The target is the uncharacterized protein ycf83 from Pyropia yezoensis.

Target sequence: MEGNMGFITITKPALKQIAILKNDHENDVHLRIGVRQGGCSGMSYSMNFEHVDKLKDTDERLRLDNFSVVCDPKSLLYLYGLSLDFSSELIGGGFQFSNPNASQTCGCGKSFSG

Starting minibinder: SRVMELIREIAERFGISEEMAMMFALLMLRKVYRRMEEDGGLSFREAAREVLGEQMEAIAEADGGEFSDADIDFMRRHLFEIVVILHNN

Predicted structure:
């Protein structure tokens, strides 16, 4: 699923974990991702299932097999082109956003403190 | 180039990379063309004003007031000029 499929790339491990989490919700949901500015600590990512009726015309939508991932235009300024991954490792596990271009450069740190 | 100057100004003002600013501008351009396909009576400039106006309103609402009116106007004006230049080239 890497390529120009939408506003972000979602890896197979992340898709699998999202599907697991979606099973706890009704069928009429989409996954909203966003960026919240933390007061003292900078930006953080959010991920929430919400009812499909919350979709706005200005949202960007990535359609998957049986649900969508959506993002509001402010968050999109900070999320566009990133890769969403998931790791079950003991240290650093969970959902992770990364800049795939940074991982292909001279090792400049990946930062989204914004 | 003029487009890259405008992209750089957006990137600096909002704390994002030039790559992200360019990708966002290209997304806006795609939305403008989609709007023209949906409403065949709109010129490019008319569709761009509608799309960017709607996007800026949505950004301001989602932001909860953190961006000033000047920030929103700055982004609108820069994106408008960028998409016009990209359309004409």
């Amino acid at each position: 699923m890497e390529g120009n499929m939408g506003f972000i790339t979602i890896t197979k491990p992340a898709l699998k974990q999202i599907a697991i989490l979606k099973n706890d919700h009704e069928n009429d949901v989409h996954l909203r991702i966003g960026v919240r500015q933390g007061g003292c600590s900078g930006m953080s990512y959010s991920m929430n299932f919400e009812h499909v009726d919350k979709l706005k015309d200005t949202d960007e939508r990535l359609r998957l097999d049986n649900f969508s991932v959506v993002c509001d235009p402010k968050s999109l300024l900070y999320l566009y082109g990133l890769s969403l991954d998931f790791s079950s490792e003991l240290i650093g596990g969970g959902f992770q956003f990364s800049n795939p271009n940074a991982s292909q450069t001279c090792g400049c740190g990946k930062s989204f403190s914004g | 180039s003029r487009v890259m100057e405008l992209i750089r100004e957006i990137a600096e003002r909002f704390g994002i990379s030039e790559e992200m600013a360019m990708m966002f501008a290209l997304l806006m351009l795609r939305k403008v063309y989609r709007r023209m396909e949906e409403d065949g009576g709109l010129s490019f400039r008319e569709a761009a004003r509608e799309v960017l106006g709607e996007q800026m309103e949505a950004i301001a609402e989602a932001d909860g007031g953190e961006f000033s009116d000047a920030d929103i106007d700055f982004m609108r004006r820069h994106l408008f000029e960028i998409v016009v230049i990209l359309h004409n080239n």

All structures and binding effects here are computed, not measured.

## Step 1: I16F

The binder's loop residue Ile16 rests against target Leu77 and Tyr78. What does I16F do?

It brings a large predicted loss, and the starting design stays. No reliable pose emerges, so the cause is uncertain, but a rigid ring may be too bulky here.

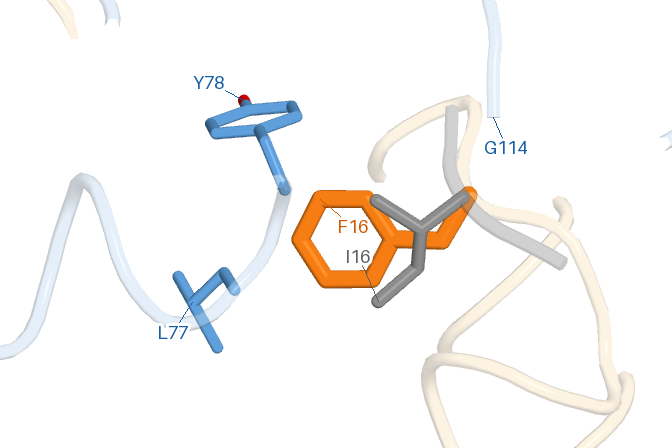
I16F beside target Leu77, Tyr78 and Gly114, with the old side chain gray, the new one orange and target residues blue. Here and below, any dashes link polar atoms that lie close in one sampled model; the description keeps to bonds found in a majority of the models.

## Step 2: G15L

Gly15, in the same binder loop, makes no lasting target contact. Does G15L matter?

The modelled interaction is essentially unchanged, so glycine stays. Leu15 touches target Lys110 and forms a backbone hydrogen bond with target Gly107, but losses elsewhere, including binder Glu66's salt bridge to target Lys74, may offset this.

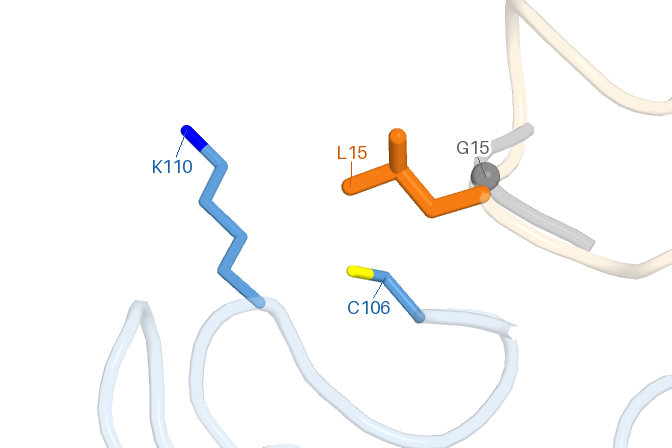
G15L with target Cys106 and Lys110.

## Step 3: I16A+M20Q

Binder Ile16 touches target Leu77 and Tyr78, while Met20, in binder helix 2, touches target Tyr78 and Leu82. How does I16A+M20Q fare?

The predicted gain is large, making this the best design so far. Ala16 keeps isoleucine's partners. Gln20 lies against target Tyr78 and Tyr80 and hydrogen-bonds to their backbone, which methionine's side chain cannot do. That plausibly helps, though the step does not separate the changes.

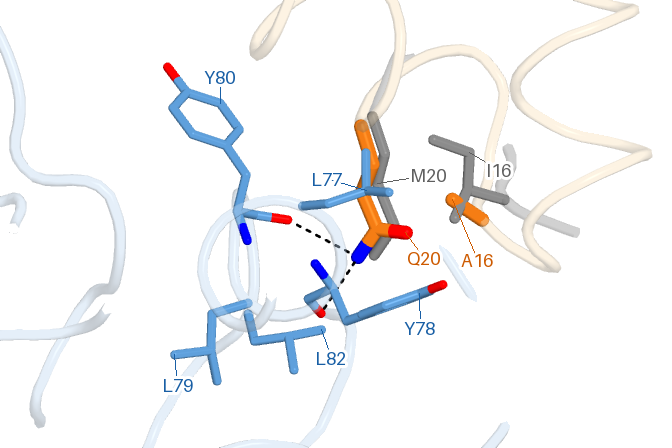
I16A+M20Q with target Leu77, Tyr78, Leu79, Tyr80 and Leu82.

## Step 4: A16M

Binder Ala16 now sits against target Leu77 and Tyr78. What follows from A16M?

The modelled interaction gets weaker, and alanine is retained. Met16 reaches the same residues, suggesting that its long, flexible side chain is costly to accommodate and adds little.

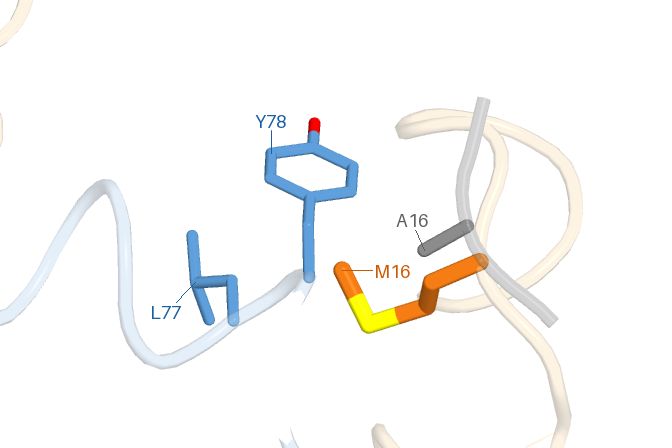
A16M beside target Leu77 and Tyr78.

## Step 5: M23Q

Met23, in binder helix 2, leans on target Tyr80. What happens when M23Q makes it polar?

Predicted stability hardly moves, and methionine stays. Gln23 also leans on that tyrosine, so either side chain seems able to cover it.

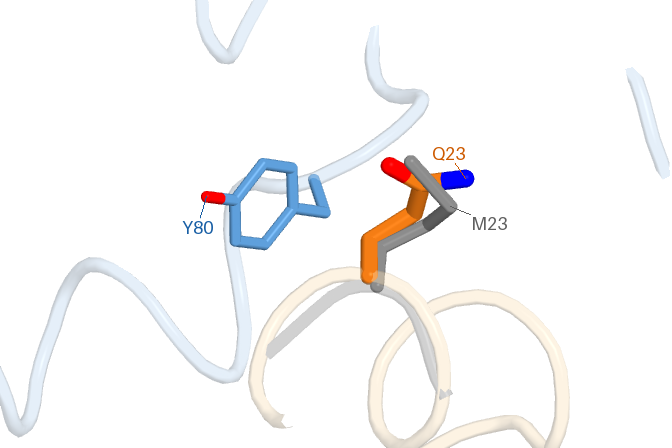
M23Q next to target Tyr80.

## Step 6: I59F

Ile59, in binder helix 3, contacts Pro73 and Lys74 on a target helix. What is the effect of I59F?

It is predicted to stabilize the complex and is carried forward. Phe59 keeps those contacts and also reaches target Leu77. The larger ring probably covers more of the helix's nonpolar surface.

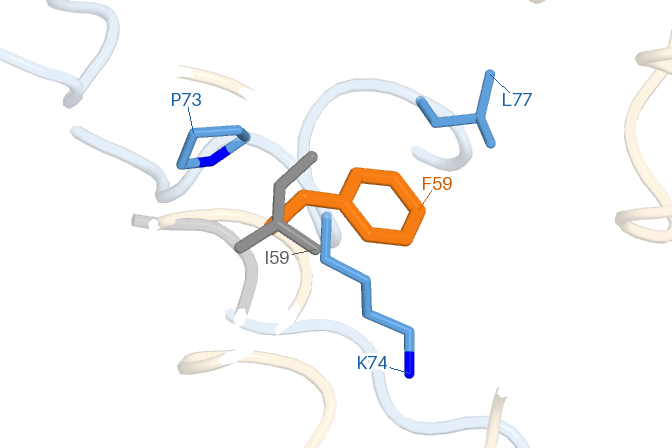
I59F with target Pro73, Lys74 and Leu77.

## Step 7: A16I+M23Q+R30M

Binder Ala16 touches target Leu77 and Tyr78, and binder Met23 touches target Tyr80. Arg30, in binder helix 2, meets target Gly3 and forms a salt bridge with target Glu60. Where does A16I+M23Q+R30M lead?

There is no clear predicted gain or loss, and none of the changes is kept. Ile16 retains alanine's partners, Gln23 hydrogen-bonds to target Tyr80, and Met30 has no persistent contact. The effects may be small or may cancel, but isoleucine appears tolerable at position 16.

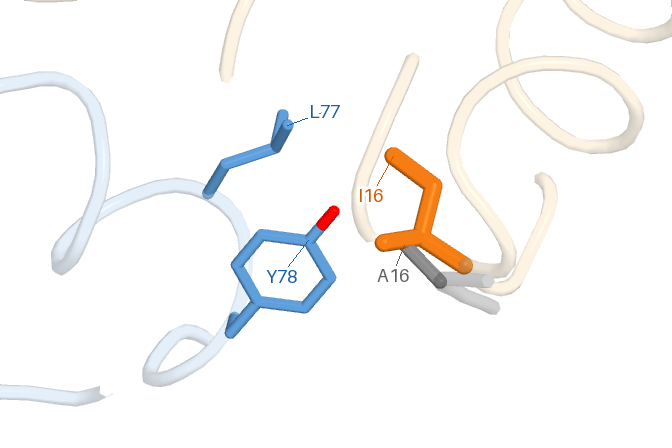
A16I with target Leu77 and Tyr78.

## Step 8: Q20Y+A62Q

Binder Gln20 hydrogen-bonds to the backbone of target Tyr78 and Tyr80, and Ala62, in binder helix 3, touches target Asp72. What comes of Q20Y+A62Q?

The modelled interaction gets much weaker, so both are dropped. Tyr20 lies against target Tyr80, Gly81, Leu82 and Asn99 and hydrogen-bonds to the last, while Gln62 still meets target Asp72. Losing glutamine's backbone bonds is the likeliest cause, although A62Q may contribute.

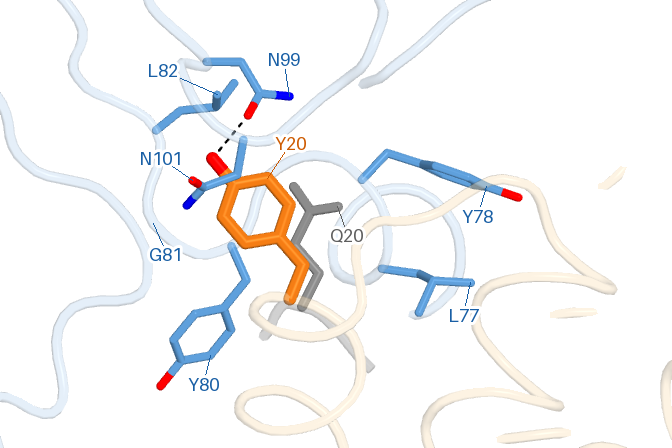
Q20Y among target residues including Tyr78, Tyr80, Gly81, Leu82 and Asn99.

## Step 9: Q55K+F59V

In binder helix 3, Gln55 touches target Thr58, and Phe59 spans target Pro73, Lys74 and Leu77. How does Q55K+F59V compare with the best design so far?

It gives a predicted loss and is set aside. Lys55 forms a salt bridge with target Glu60, bonds to target Thr58's backbone and touches target Pro73, but Val59 falls short of target Leu77. The lost nonpolar coverage may outweigh the new polar contacts, though neither change is tested alone.

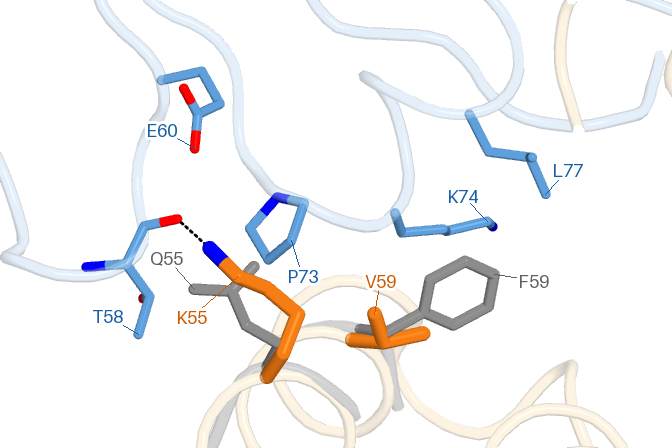
Q55K+F59V with target Thr58, Glu60, Pro73, Lys74 and Leu77.

## Step 10: F14M+L27T+F67H

Phe14, in binder helix 1, touches target Leu77 and bonds through its backbone to target Tyr78. Leu27, in binder helix 2, meets target Glu60 and Leu76, and the binder's loop residue Phe67 meets target Gln37. What does F14M+L27T+F67H do?

The modelled interaction gets stronger, and all three are kept. Met14 preserves the backbone bond, Thr27 hydrogen-bonds to target Tyr80, and His67 to target Tyr78. Giving these tyrosines polar partners may explain the gain, but no single change can be credited.

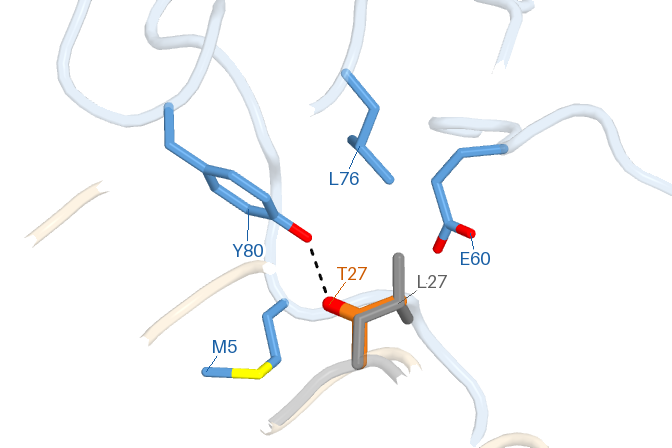
L27T with target Met5, Glu60, Leu76 and Tyr80.

## Step 11: A16I+Q20M+F59I

Binder Ala16 touches target Leu77 and Tyr78, binder Gln20 bonds to the target backbone at Tyr78 and Tyr80, and binder Phe59 covers target Pro73, Lys74 and Leu77. What if A16I+Q20M+F59I restores the starting residues?

This is predicted to destabilize the complex greatly, and the best design so far stands. The binder cannot be placed reliably, leaving no contacts to read. Since Ile16 was tolerated in step 7, suspicion falls mainly on positions 20 and 59.

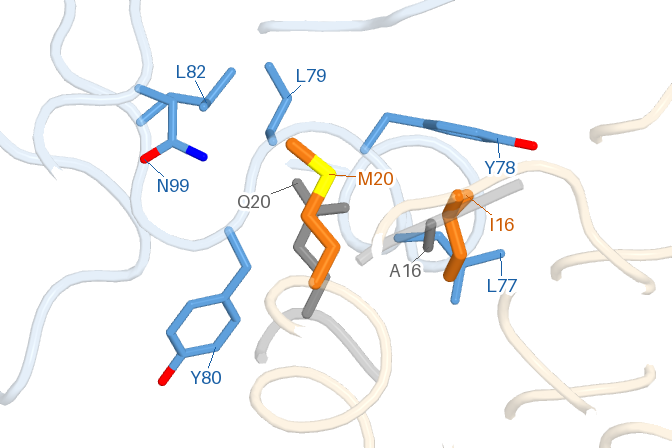
A16I+Q20M with target Leu77, Tyr78, Leu79, Tyr80, Leu82 and Asn99.

## Step 12: E19Y

Glu19, in binder helix 2, has no consistent target partner at this stage. Does E19Y make a difference?

A slight predicted gain results, and the change is kept. Tyr19 settles against target Tyr80 and Gly81, probably adding a little buried surface along that loop.

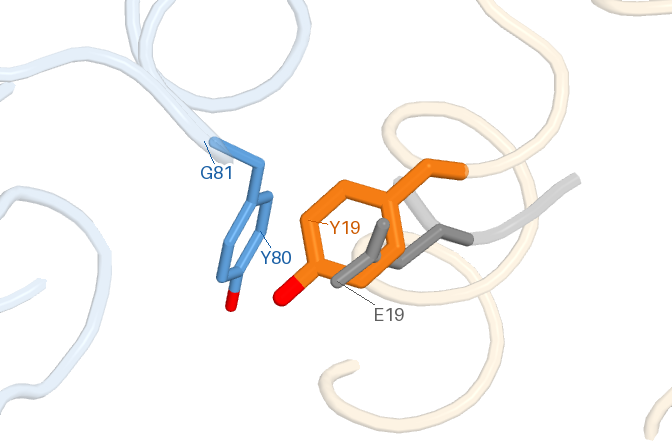
E19Y beside target Tyr80 and Gly81.

## Step 13: D63E

Asp63, in binder helix 3, lies against target Lys74 and forms a salt bridge with it. What happens when D63E lengthens the side chain?

Predicted stability stays about level, and aspartate remains. Glu63 bonds to the lysine through its backbone instead, and binder Glu66 also loses its salt bridge there. These charge pairs may contribute little, or binder Ala62's new contact with the lysine may compensate.

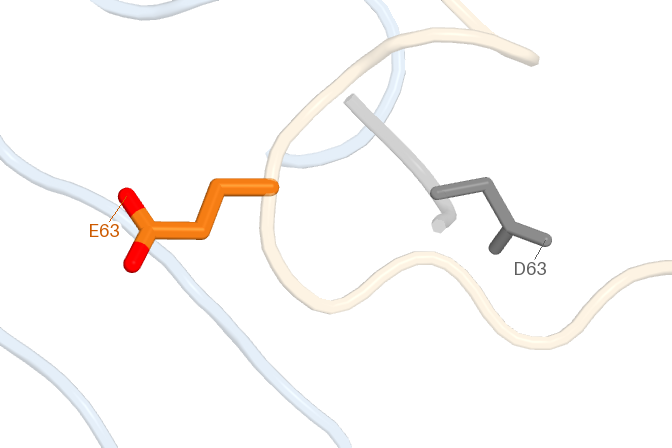
D63E, with the old binder laid onto the new pose and no target residue near enough to draw.

## Step 14: M75L

Met75, in binder helix 4, reaches target Leu77. How does M75L fare?

The modelled interaction is about as strong as before, so methionine stays. Leu75 makes no regular target contact, but binder Met14 now touches target Leu77 and perhaps fills in.

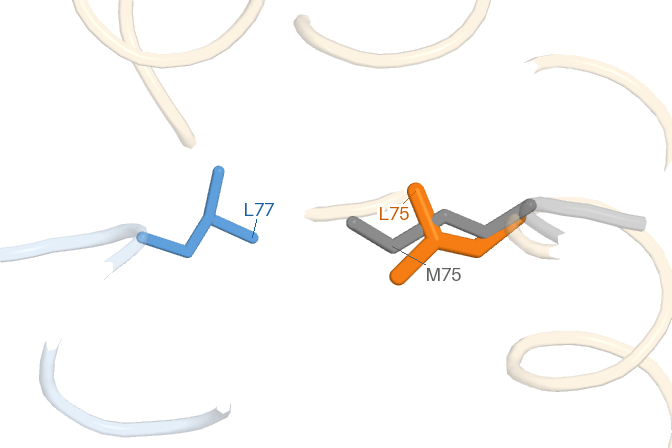
M75L with target Leu77.

## Step 15: F24R

Phe24, in binder helix 2, sits on target Pro73, Leu76 and Leu77. What is the result of F24R?

The predicted loss is large, and phenylalanine stays. There is no dependable pose to inspect, but a charged side chain would probably shed water on this nonpolar patch without finding a compensating partner.

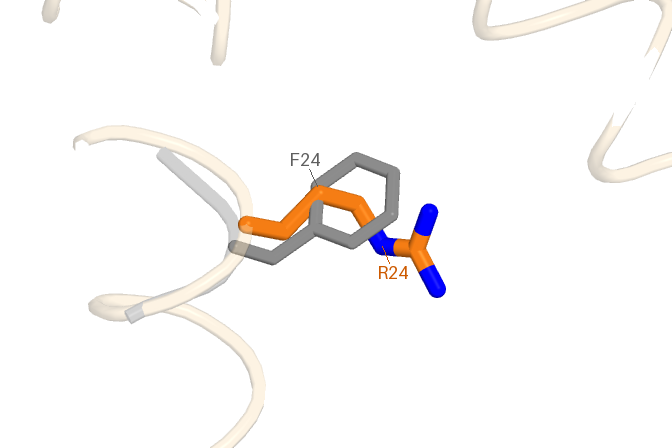
F24R, with the old binder overlaid on the new pose and no target residue close enough to show.

## What this target wants

The best design overall comes from step 12. It carries F14M+I16A+E19Y+M20Q+L27T+I59F+F67H and shows a large predicted gain over the start, with a confidently modelled interface.

Final sequence: SRVMELIREIAERMGASEYQAMMFALTMLRKVYRRMEEDGGLSFREAAREVLGEQMEAFAEADGGEHSDADIDFMRRHLFEIVVILHNN

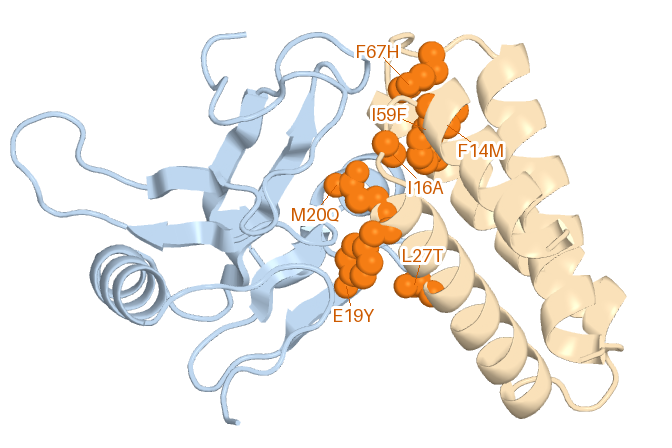
The final complex, with the target pale blue, the binder pale orange and side chains that differ from the start as orange spheres.

The predictions favor a binder that covers the target's Pro73 to Tyr80 stretch, with binder positions 20, 24 and 59 appearing to carry the interface. Phenylalanines at 24 and 59 suit the nonpolar surface around target Pro73 and Leu77. Glutamine at 20 supplies hydrogen bonds to the target backbone at Tyr78 and Tyr80, though it is never varied alone.

Around this core, the predictions favor alanine at binder position 16, with isoleucine apparently tolerated, and slightly favor tyrosine at 19. Binder Met14, Thr27 and His67 are favored as a group, the latter two offering polar side chains to the target's tyrosines. The changes tried at binder positions 15, 23, 63 and 75 make little predicted difference.

The predictions argue against phenylalanine or methionine at binder position 16 and arginine at 24. On the evidence of combined changes, they also disfavor tyrosine or methionine at 20 and smaller aliphatic side chains at 59.